Student: The target is an OmpR/PhoB-type domain-containing protein from Chloroflexota: MNINELDLLQSLMQQLGAVIAYSRLKQKAWGDTVVTDAAVHMAIRRLHKKLNCSNRKVRLIRDHRGIGYSLSIP

The starting nanobody, numbered sequentially along its chain, is: QVQLVETGGGLVQPGGSLRLSCTASGFTSSLRLLTWYRQAPGKQRELVAVILYGFPMTNYTDSVRGRFTISRDNTKNMVYLQMNSLKPEDTAVYYCNVWGSDSWGQGTQVTVSS

Computed backbone of the complex, before any changes:
Amino acid sequence: MNINELDLLQSLMQQLGAVIAYSRLKQKAWGDTVVTDAAVHMAIRRLHKKLNCSNRKVRLIRDHRGIGYSLSIP
Amino acid sequence: QVQLVETGGGLVQPGGSLRLSCTASGFTSSLRLLTWYRQAPGKQRELVAVILYGFPMTNYTDSVRGRFTISRDNTKNMVYLQMNSLKPEDTAVYYCNVWGSDSWGQGTQVTVSS
Repeated sequence: MNINELDLLQSLMQQLGAVIAYSRLKQKAWGDTVVTDAAVHMAIRRLHKKLNCSNRKVRLIRDHRGIGYSLSIP
Repeated sequence: QVQLVETGGGLVQPGGSLRLSCTASGFTSSLRLLTWYRQAPGKQRELVAVILYGFPMTNYTDSVRGRFTISRDNTKNMVYLQMNSLKPEDTAVYYCNVWGSDSWGQGTQVTVSS
């Protein structure tokens, strides 16, 4: 797991169930480096795969389109 | 396949402490989140605590925050739940689980009663 994925996971875990804005996630994982929303989406996709989600009906990390991501443990 | 065995439950008085243990085996390196759930009679199973395997990332449901601590022994395949300041509301069967697994153990009964 790389440093960007760890920083994203830490943000989501600290506020479990809350929607964390894309801009906040960018700041947490990339700091002052300017990145696109696509970079966030790719990093979340890699993180979700590494969490070994075998239940395709239940998503651990949810995209709230136009807003951000949340992590929920069902 | 994942195998889960919970131990350490028992009967305690309010304000007491218990330490639950979970032996989790049969999972691959891709399994990352270990959780404790509890289920009281007539209630839905609820999340209690979560730990990311191998990292110091944890979280808790609000009702146990500050009283319960989830931890892992890096030298063993063991996850723990230290339960302090126990209340009657904590009475339940406690289960550990690995996210993405269909496997559940038998659970361990915790009863908090005066």

Tutor: All structures and effects on binding here are computed, and none has been tested experimentally.

Student: The first round is Trp99Gln + Gly100His in the binder's CDR3. Trp99 packs against target Cys53, Val58, Leu60 and Pro74, and Gly100's backbone hydrogen-bonds to target Ser54. What happens?

Tutor: Predicted binding is about the same, so the starting design remains the reference. Gln99 only grazes the target, but His100 takes over packing against target Val58, Leu60 and Pro74, perhaps compensating.

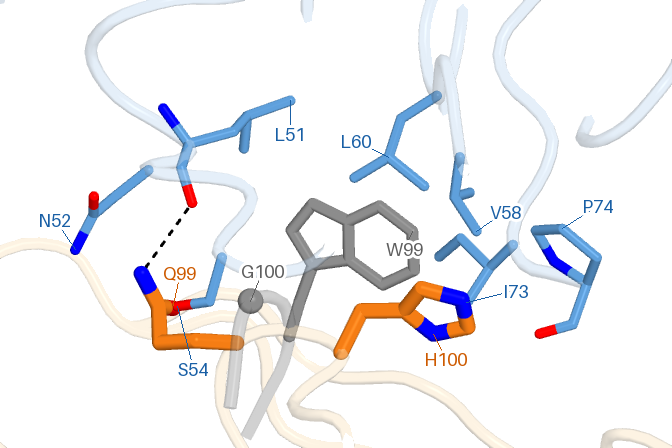
Trp99Gln + Gly100His, with old side chains gray, new ones orange, and target residues, including Val58, Leu60 and Pro74, blue. Dashes in these pictures mark polar contacts in a single prediction; the text goes by what most predictions agree on, which may be fewer bonds.

Student: Next is Arg32Tyr + Leu33Met + Phe55Met. In CDR1, Arg32 brushes target Lys50 and Leu51, and Leu33 meets target Met13 and Leu60. In CDR2, Phe55 lies against target Leu6.

Tutor: The calculation disfavors this, and it is dropped. Tyr32 finds no steady contact, Met33 trades target Leu60 for Leu51 and Ile73, and Met55 keeps target Leu6. These contacts single out no cause.

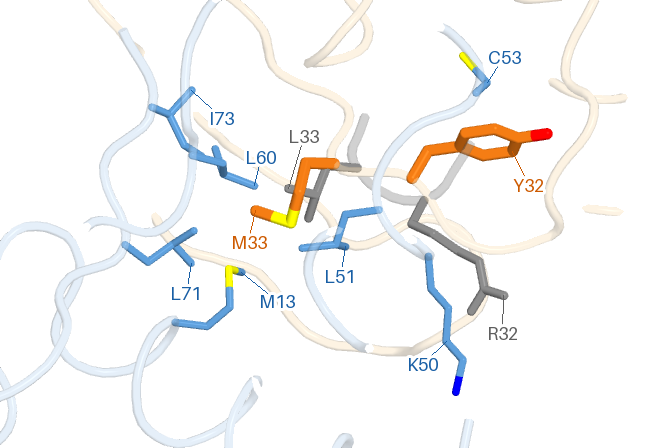
Leu33Met and Arg32Tyr near target Met13, Leu51, Leu60 and Ile73.

Student: What about Leu33Phe + Gly54Arg? Leu33 has those same partners, and CDR2's Gly54 has no steady one.

Tutor: Predicted binding is stronger, making this the reference. Phe33 keeps target Met13 and Leu60 and adds Leu51 and Ile73, while Arg54 makes no steady contact. The larger ring probably fills this hydrophobic patch better, though the replacements are not separated.

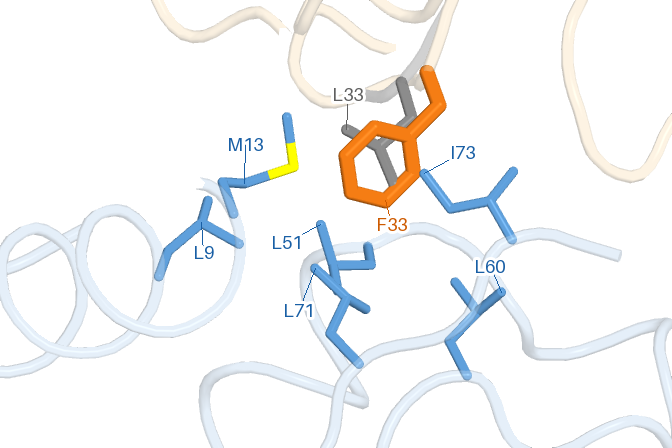
Leu33Phe among target Met13, Leu51, Leu60 and Ile73.

Student: And Phe55Arg + Met57Val in CDR2? Phe55 now touches target Met1 and Leu6, and Met57 spans target Leu6, Leu9, Gln10 and Met13.

Tutor: This is predicted to bind worse and is set aside. Arg55 retains only target Leu6, and Val57 only target Gln10 and Met13. In this setting, the lost hydrophobic packing apparently goes uncompensated.

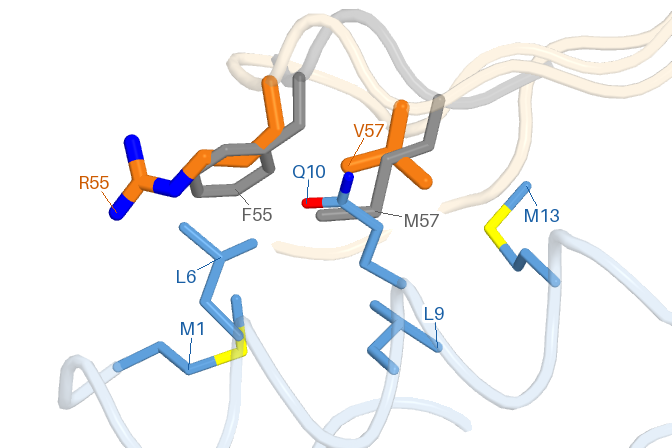
Phe55Arg + Met57Val beside target Met1, Leu6, Leu9, Gln10 and Met13.

Student: Then Ser29Lys + Arg32Ile in CDR1. Ser29 has no steady partner, and Arg32 just grazes target Asn52.

Tutor: The calculation sees little difference, so the reference stays. Lys29 hydrogen-bonds to the backbone of target Asn52, without evident benefit, and Ile32 makes no lasting contact.

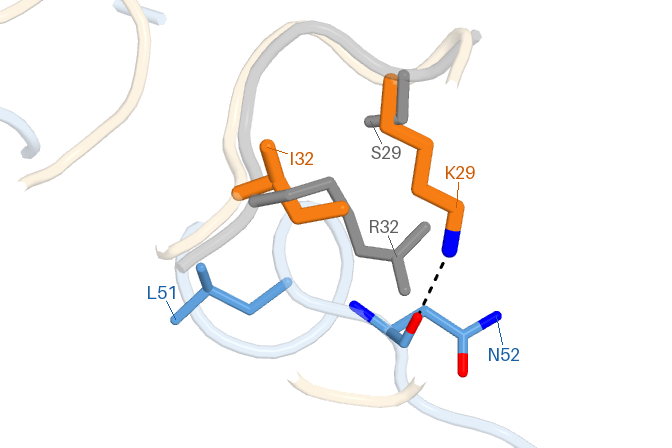
Ser29Lys + Arg32Ile near target Leu51 and Asn52.

Student: How does Leu31Pro + Gly100Arg fare? CDR1's Leu31 rests on target Met1, Lys50 and Leu51, while Gly100 now lacks a steady contact.

Tutor: It is strongly disfavored by the calculation and discarded. No reliable binding arrangement emerges, so new contacts cannot be read. Proline may distort CDR1, or arginine may sit poorly near target Arg56.

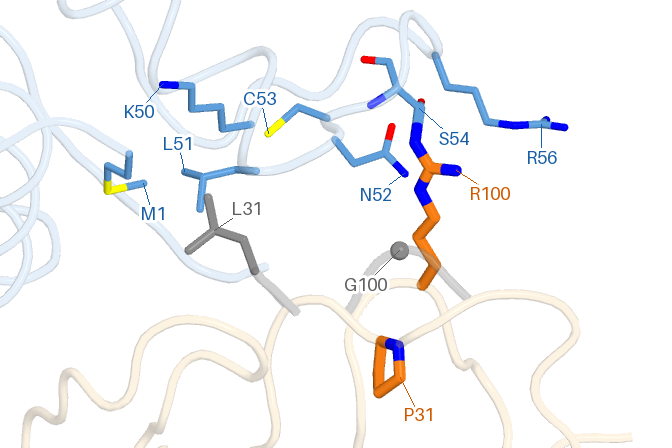
Leu31Pro + Gly100Arg with target Met1, Lys50, Leu51 and Arg56.

Student: Now Phe33Met + Val50Ile. Phe33 sits in its hydrophobic patch, and CDR2's Val50 touches target Ile73.

Tutor: Predicted binding is much weaker, and neither is kept. The binder's placement becomes uncertain. Flexible methionine may fill the patch less well than a ring, though the bulkier Ile50 could contribute.

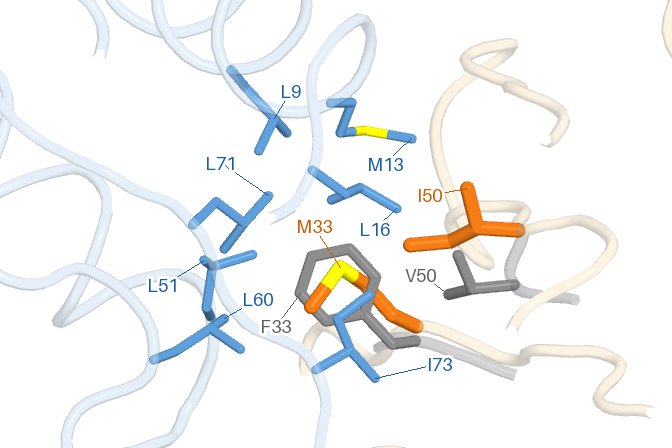
Phe33Met + Val50Ile with target Met13, Leu51, Leu60 and Ile73.

Student: What of Arg32Ile + Phe55Arg? Arg32 still skims target Asn52, and Phe55 covers target Met1 and Leu6.

Tutor: The pair is predicted to stabilize the complex and becomes the reference. The binder shifts, and Ile32 packs against target Met1 and Leu51. Arg55 lies along target Leu6, forms a salt bridge with Asp7 and hydrogen-bonds to Gln10. Both replacements appeared earlier with other partners and brought no gain, so their value seems to depend on this shifted arrangement.

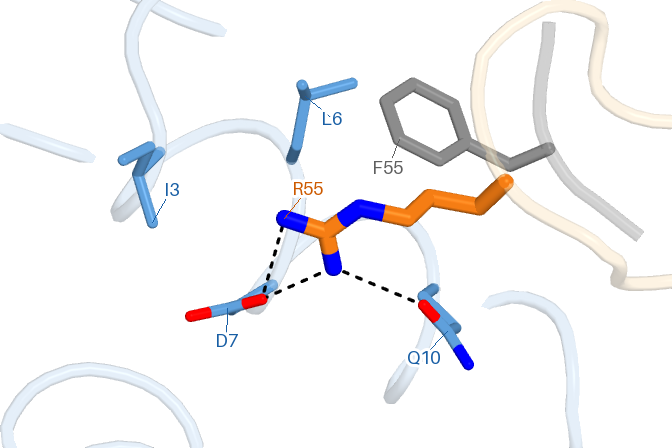
Phe55Arg near target Leu6, Asp7 and Gln10, with the old binder overlaid on the new pose.

Student: Next, Arg55Tyr + Asp102Leu. Arg55 has those polar links, and CDR3's Asp102 only brushes target Ser54.

Tutor: This is predicted to destabilize the complex, so the reference holds. The binder shifts again: Tyr55 packs against target Met1 and Leu6, Leu102 has no steady partner, and Ile32 loses its packing. Giving up the salt bridge plausibly matters, since tyrosine has no charge to offer target Asp7.

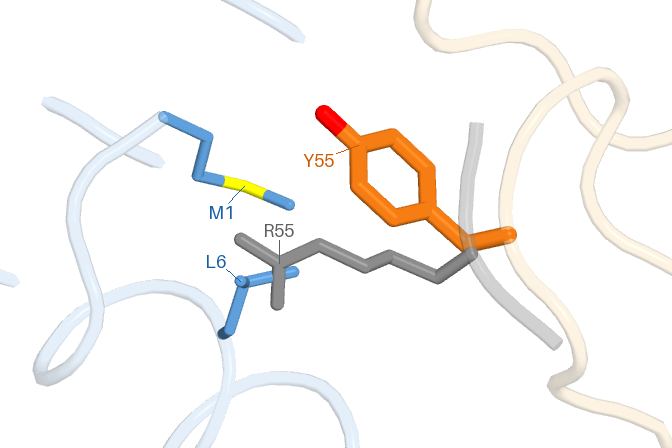
Arg55Tyr beside target Met1 and Leu6, with the old binder overlaid on the new pose.

Student: And Phe33Met + Leu52Ser + Gly100Asn? Phe33 touches target Met13, Leu60 and Ile73, CDR2's Leu52 touches target Leu9, Gln10 and Met13, and Gly100 nothing steadily.

Tutor: The variant is predicted to bind far worse and is dropped. It has no dependable placement. Losing the ring and putting small, polar serine against the target helix probably strips away central hydrophobic packing.

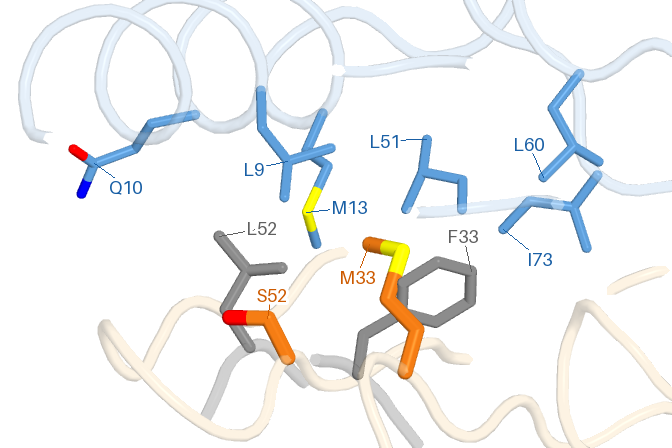
Phe33Met and Leu52Ser with target Leu9, Gln10, Met13 and Ile73.

Student: Then Ile32Thr + Asn59Arg + Gly100His. Ile32 meets target Met1 and Leu51, and Gly100 remains free. CDR2's Asn59 hydrogen-bonds to the backbone of target Met13 and Gln14 and touches Leu16.

Tutor: The calculation heavily disfavors it, leaving the reference unchanged. The modeled arrangement is unreliable. Arginine may be too long to reproduce asparagine's backbone bonds, and threonine offers less hydrophobic surface.

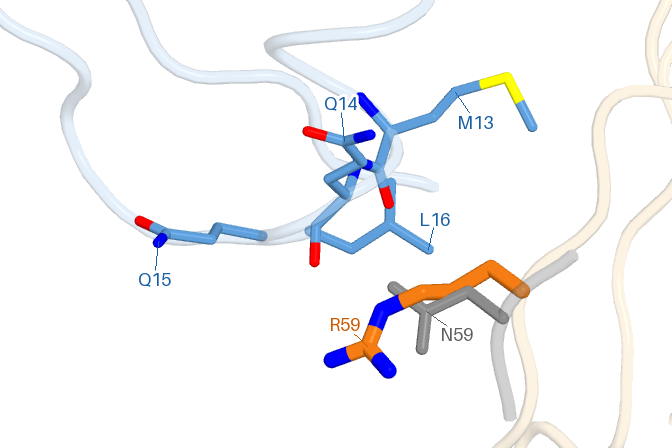
Asn59Arg near target Met13, Gln14 and Leu16.

Student: What about Thr35Arg + Leu52Pro? CDR1's Thr35 grazes target Ile73, and Leu52 lies on target Leu9, Gln10 and Met13.

Tutor: Predicted binding is far weaker, so both are discarded. Again no placement can be trusted. Proline could disturb CDR2's backbone, while arginine would bring bulk and charge to a hydrophobic spot.

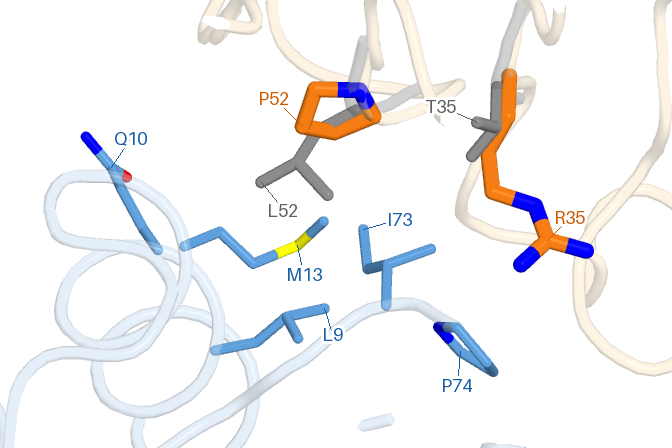
Thr35Arg + Leu52Pro overlaid on the earlier design's pose, near target Leu9, Met13 and Ile73.

Student: Now Ile32Tyr + Arg55Thr + Asn59Ile. Ile32 packs against target Leu51 and Met1, Arg55 pairs with target Asp7, and Asn59 bonds to the target backbone.

Tutor: These are predicted to destabilize the complex greatly and are not kept. No convincing arrangement is found. Threonine cannot form the salt bridge, nor isoleucine the side-chain hydrogen bonds, so both polar anchors are probably lost.

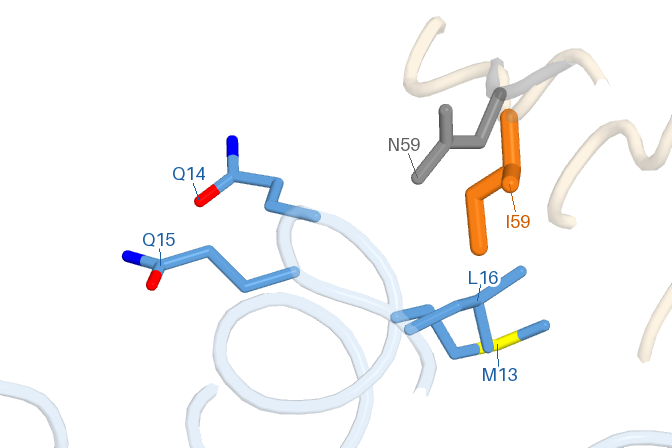
Asn59Ile overlaid on the earlier design's pose, near target Met13, Gln14 and Leu16.

Student: And Met57Val + Trp99His + Gly100Tyr? Met57 touches target Gln10, Met13 and Gln14. Trp99 packs against target Leu51, Leu60 and Pro74 and bonds to Leu51's backbone. Gly100 has no steady partner.

Tutor: The calculation favors this combination, which becomes the reference. Val57 keeps target Gln10 and Met13. His99 touches target Leu51, its backbone hydrogen-bonding to target Arg56, and Tyr100 packs against target Ser54. A better CDR3 fit along that stretch may be responsible, but no replacement can be credited alone.

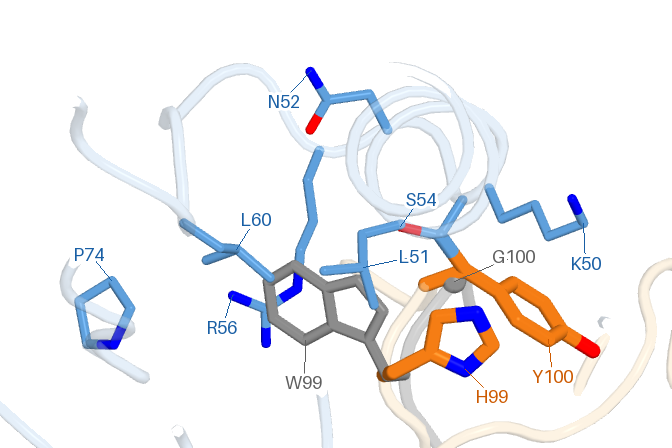
Trp99His and Gly100Tyr near target Leu51, Ser54 and Arg56.

Student: Next is Arg55Gln + Tyr100His. Arg55 engages target Leu6, Asp7 and Gln10, and Tyr100 rests on target Ser54.

Tutor: This is predicted to bind much worse, so the reference stands. Gln55 keeps only target Leu6, His100 scarcely reaches target Ser54, and His99 loses its backbone bond. Neutral glutamine and the smaller ring probably loosen both ends of the interface.

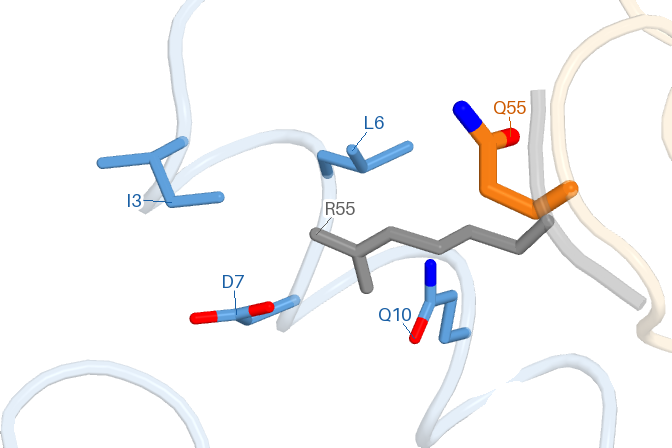
Arg55Gln beside target Leu6, Asp7 and Gln10.

Student: How about Phe33Leu + Val57Ile? Phe33 contacts target Met13, Leu51, Leu60 and Ile73, and Val57 target Gln10 and Met13.

Tutor: Predicted binding is much weaker, and the pair is dropped. Ile57 keeps valine's partners, but Leu33 loses target Leu60 and Ile73, and the CDR3 contacts with target Ser54 and Arg56 disappear. Leucine likely underfills the patch.

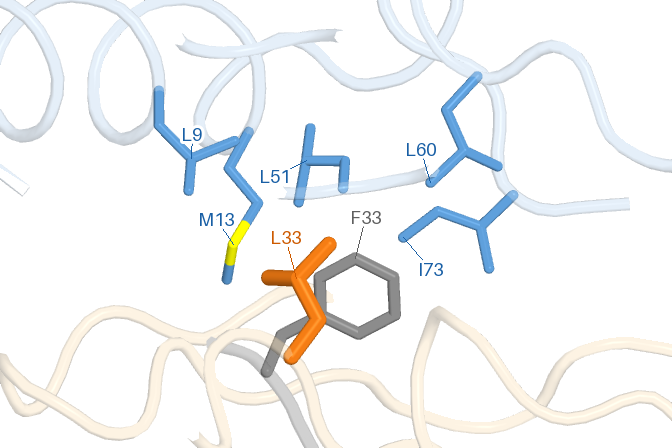
Phe33Leu among target Met13, Leu51, Leu60 and Ile73.

Student: And Phe33Met + Val57His, starting from those same contacts?

Tutor: The calculation disfavors it, so nothing carries forward. His57 gains a hydrogen bond to target Gln10, but Met33 touches only target Leu9 and Ile73, and Tyr100 leaves target Ser54. The new bond apparently cannot offset the lost packing.

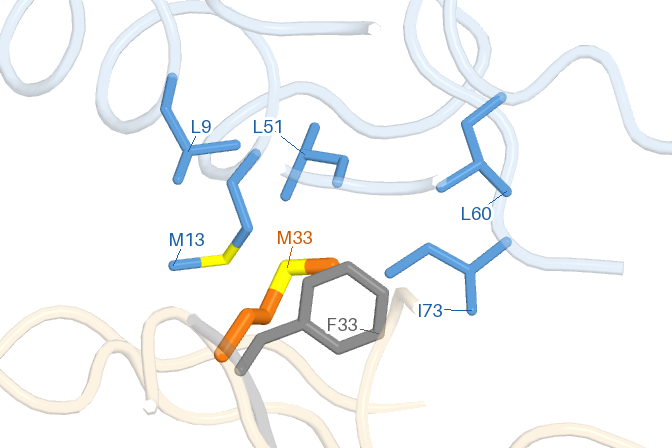
Phe33Met near target Leu9, Met13, Leu51 and Ile73.

Student: Then Ile32Arg + Tyr100Gly. Ile32 packs against target Met1, Lys50 and Leu51, and Tyr100 against target Ser54.

Tutor: Predicted binding is far weaker, and the reference is retained. Arg32 has no steady contact, Gly100 merely grazes target Arg56, and His99 loses its backbone bond. Restoring these starting residues seems to remove packing that this design depends on.

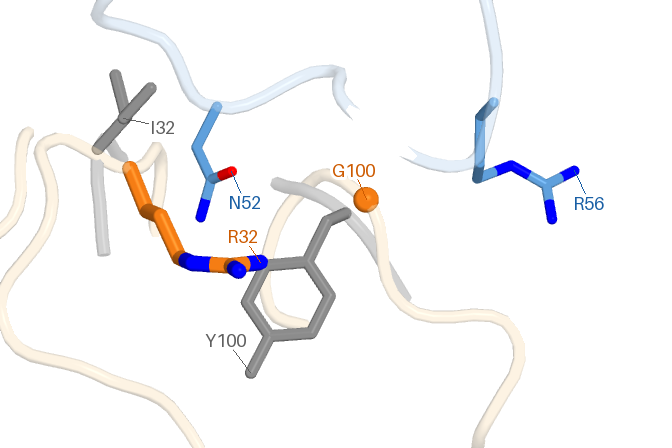
Ile32Arg + Tyr100Gly near target Asn52 and Arg56, with the old binder overlaid on the new pose.

Student: Which design comes out best overall?

Tutor: The one carrying Arg32Ile + Leu33Phe + Gly54Arg + Phe55Arg + Met57Val + Trp99His + Gly100Tyr. It has a confidently modeled interface and is predicted to bind far better than the start: QVQLVETGGGLVQPGGSLRLSCTASGFTSSLIFLTWYRQAPGKQRELVAVILYRRPVTNYTDSVRGRFTISRDNTKNMVYLQMNSLKPEDTAVYYCNVHYSDSWGQGTQVTVSS

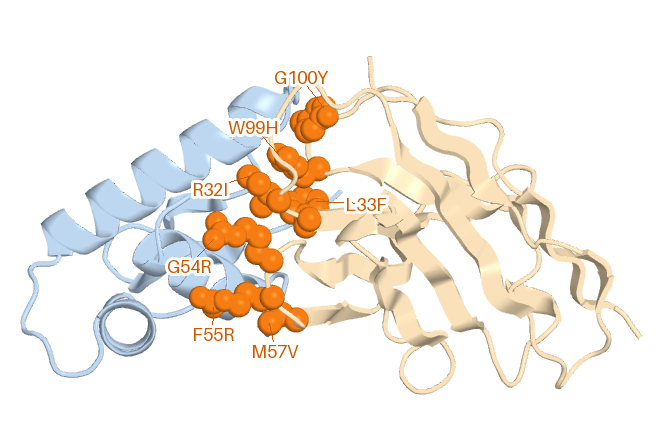
The final complex, with the target pale blue, the binder pale orange and side chains differing from the start as orange spheres.

Student: So what does this target want from a binder?

Tutor: The predictions favor a hydrophobic center with polar anchors around it. On the binder, that means aromatic Phe33 against target Met13, Leu51, Leu60 and Ile73, flanked by aliphatic Ile32, Val50 and Leu52. Positively charged Arg55 pairs with target Asp7, and compact Asn59 bonds to target Met13's backbone. In CDR3, His99 and Tyr100 together suit target Leu51, Ser54 and Arg56, while framework Tyr37 and Leu47 hold target Pro74 and Ile73.

The predictions argue against leucine or methionine at binder position 33, proline at 31 or 52, serine at 52, replacing Asn59, and removing Arg55's charge once its salt bridge forms. Every round changes several residues together, so these preferences are inferences, and a replacement should be judged alongside its neighbors.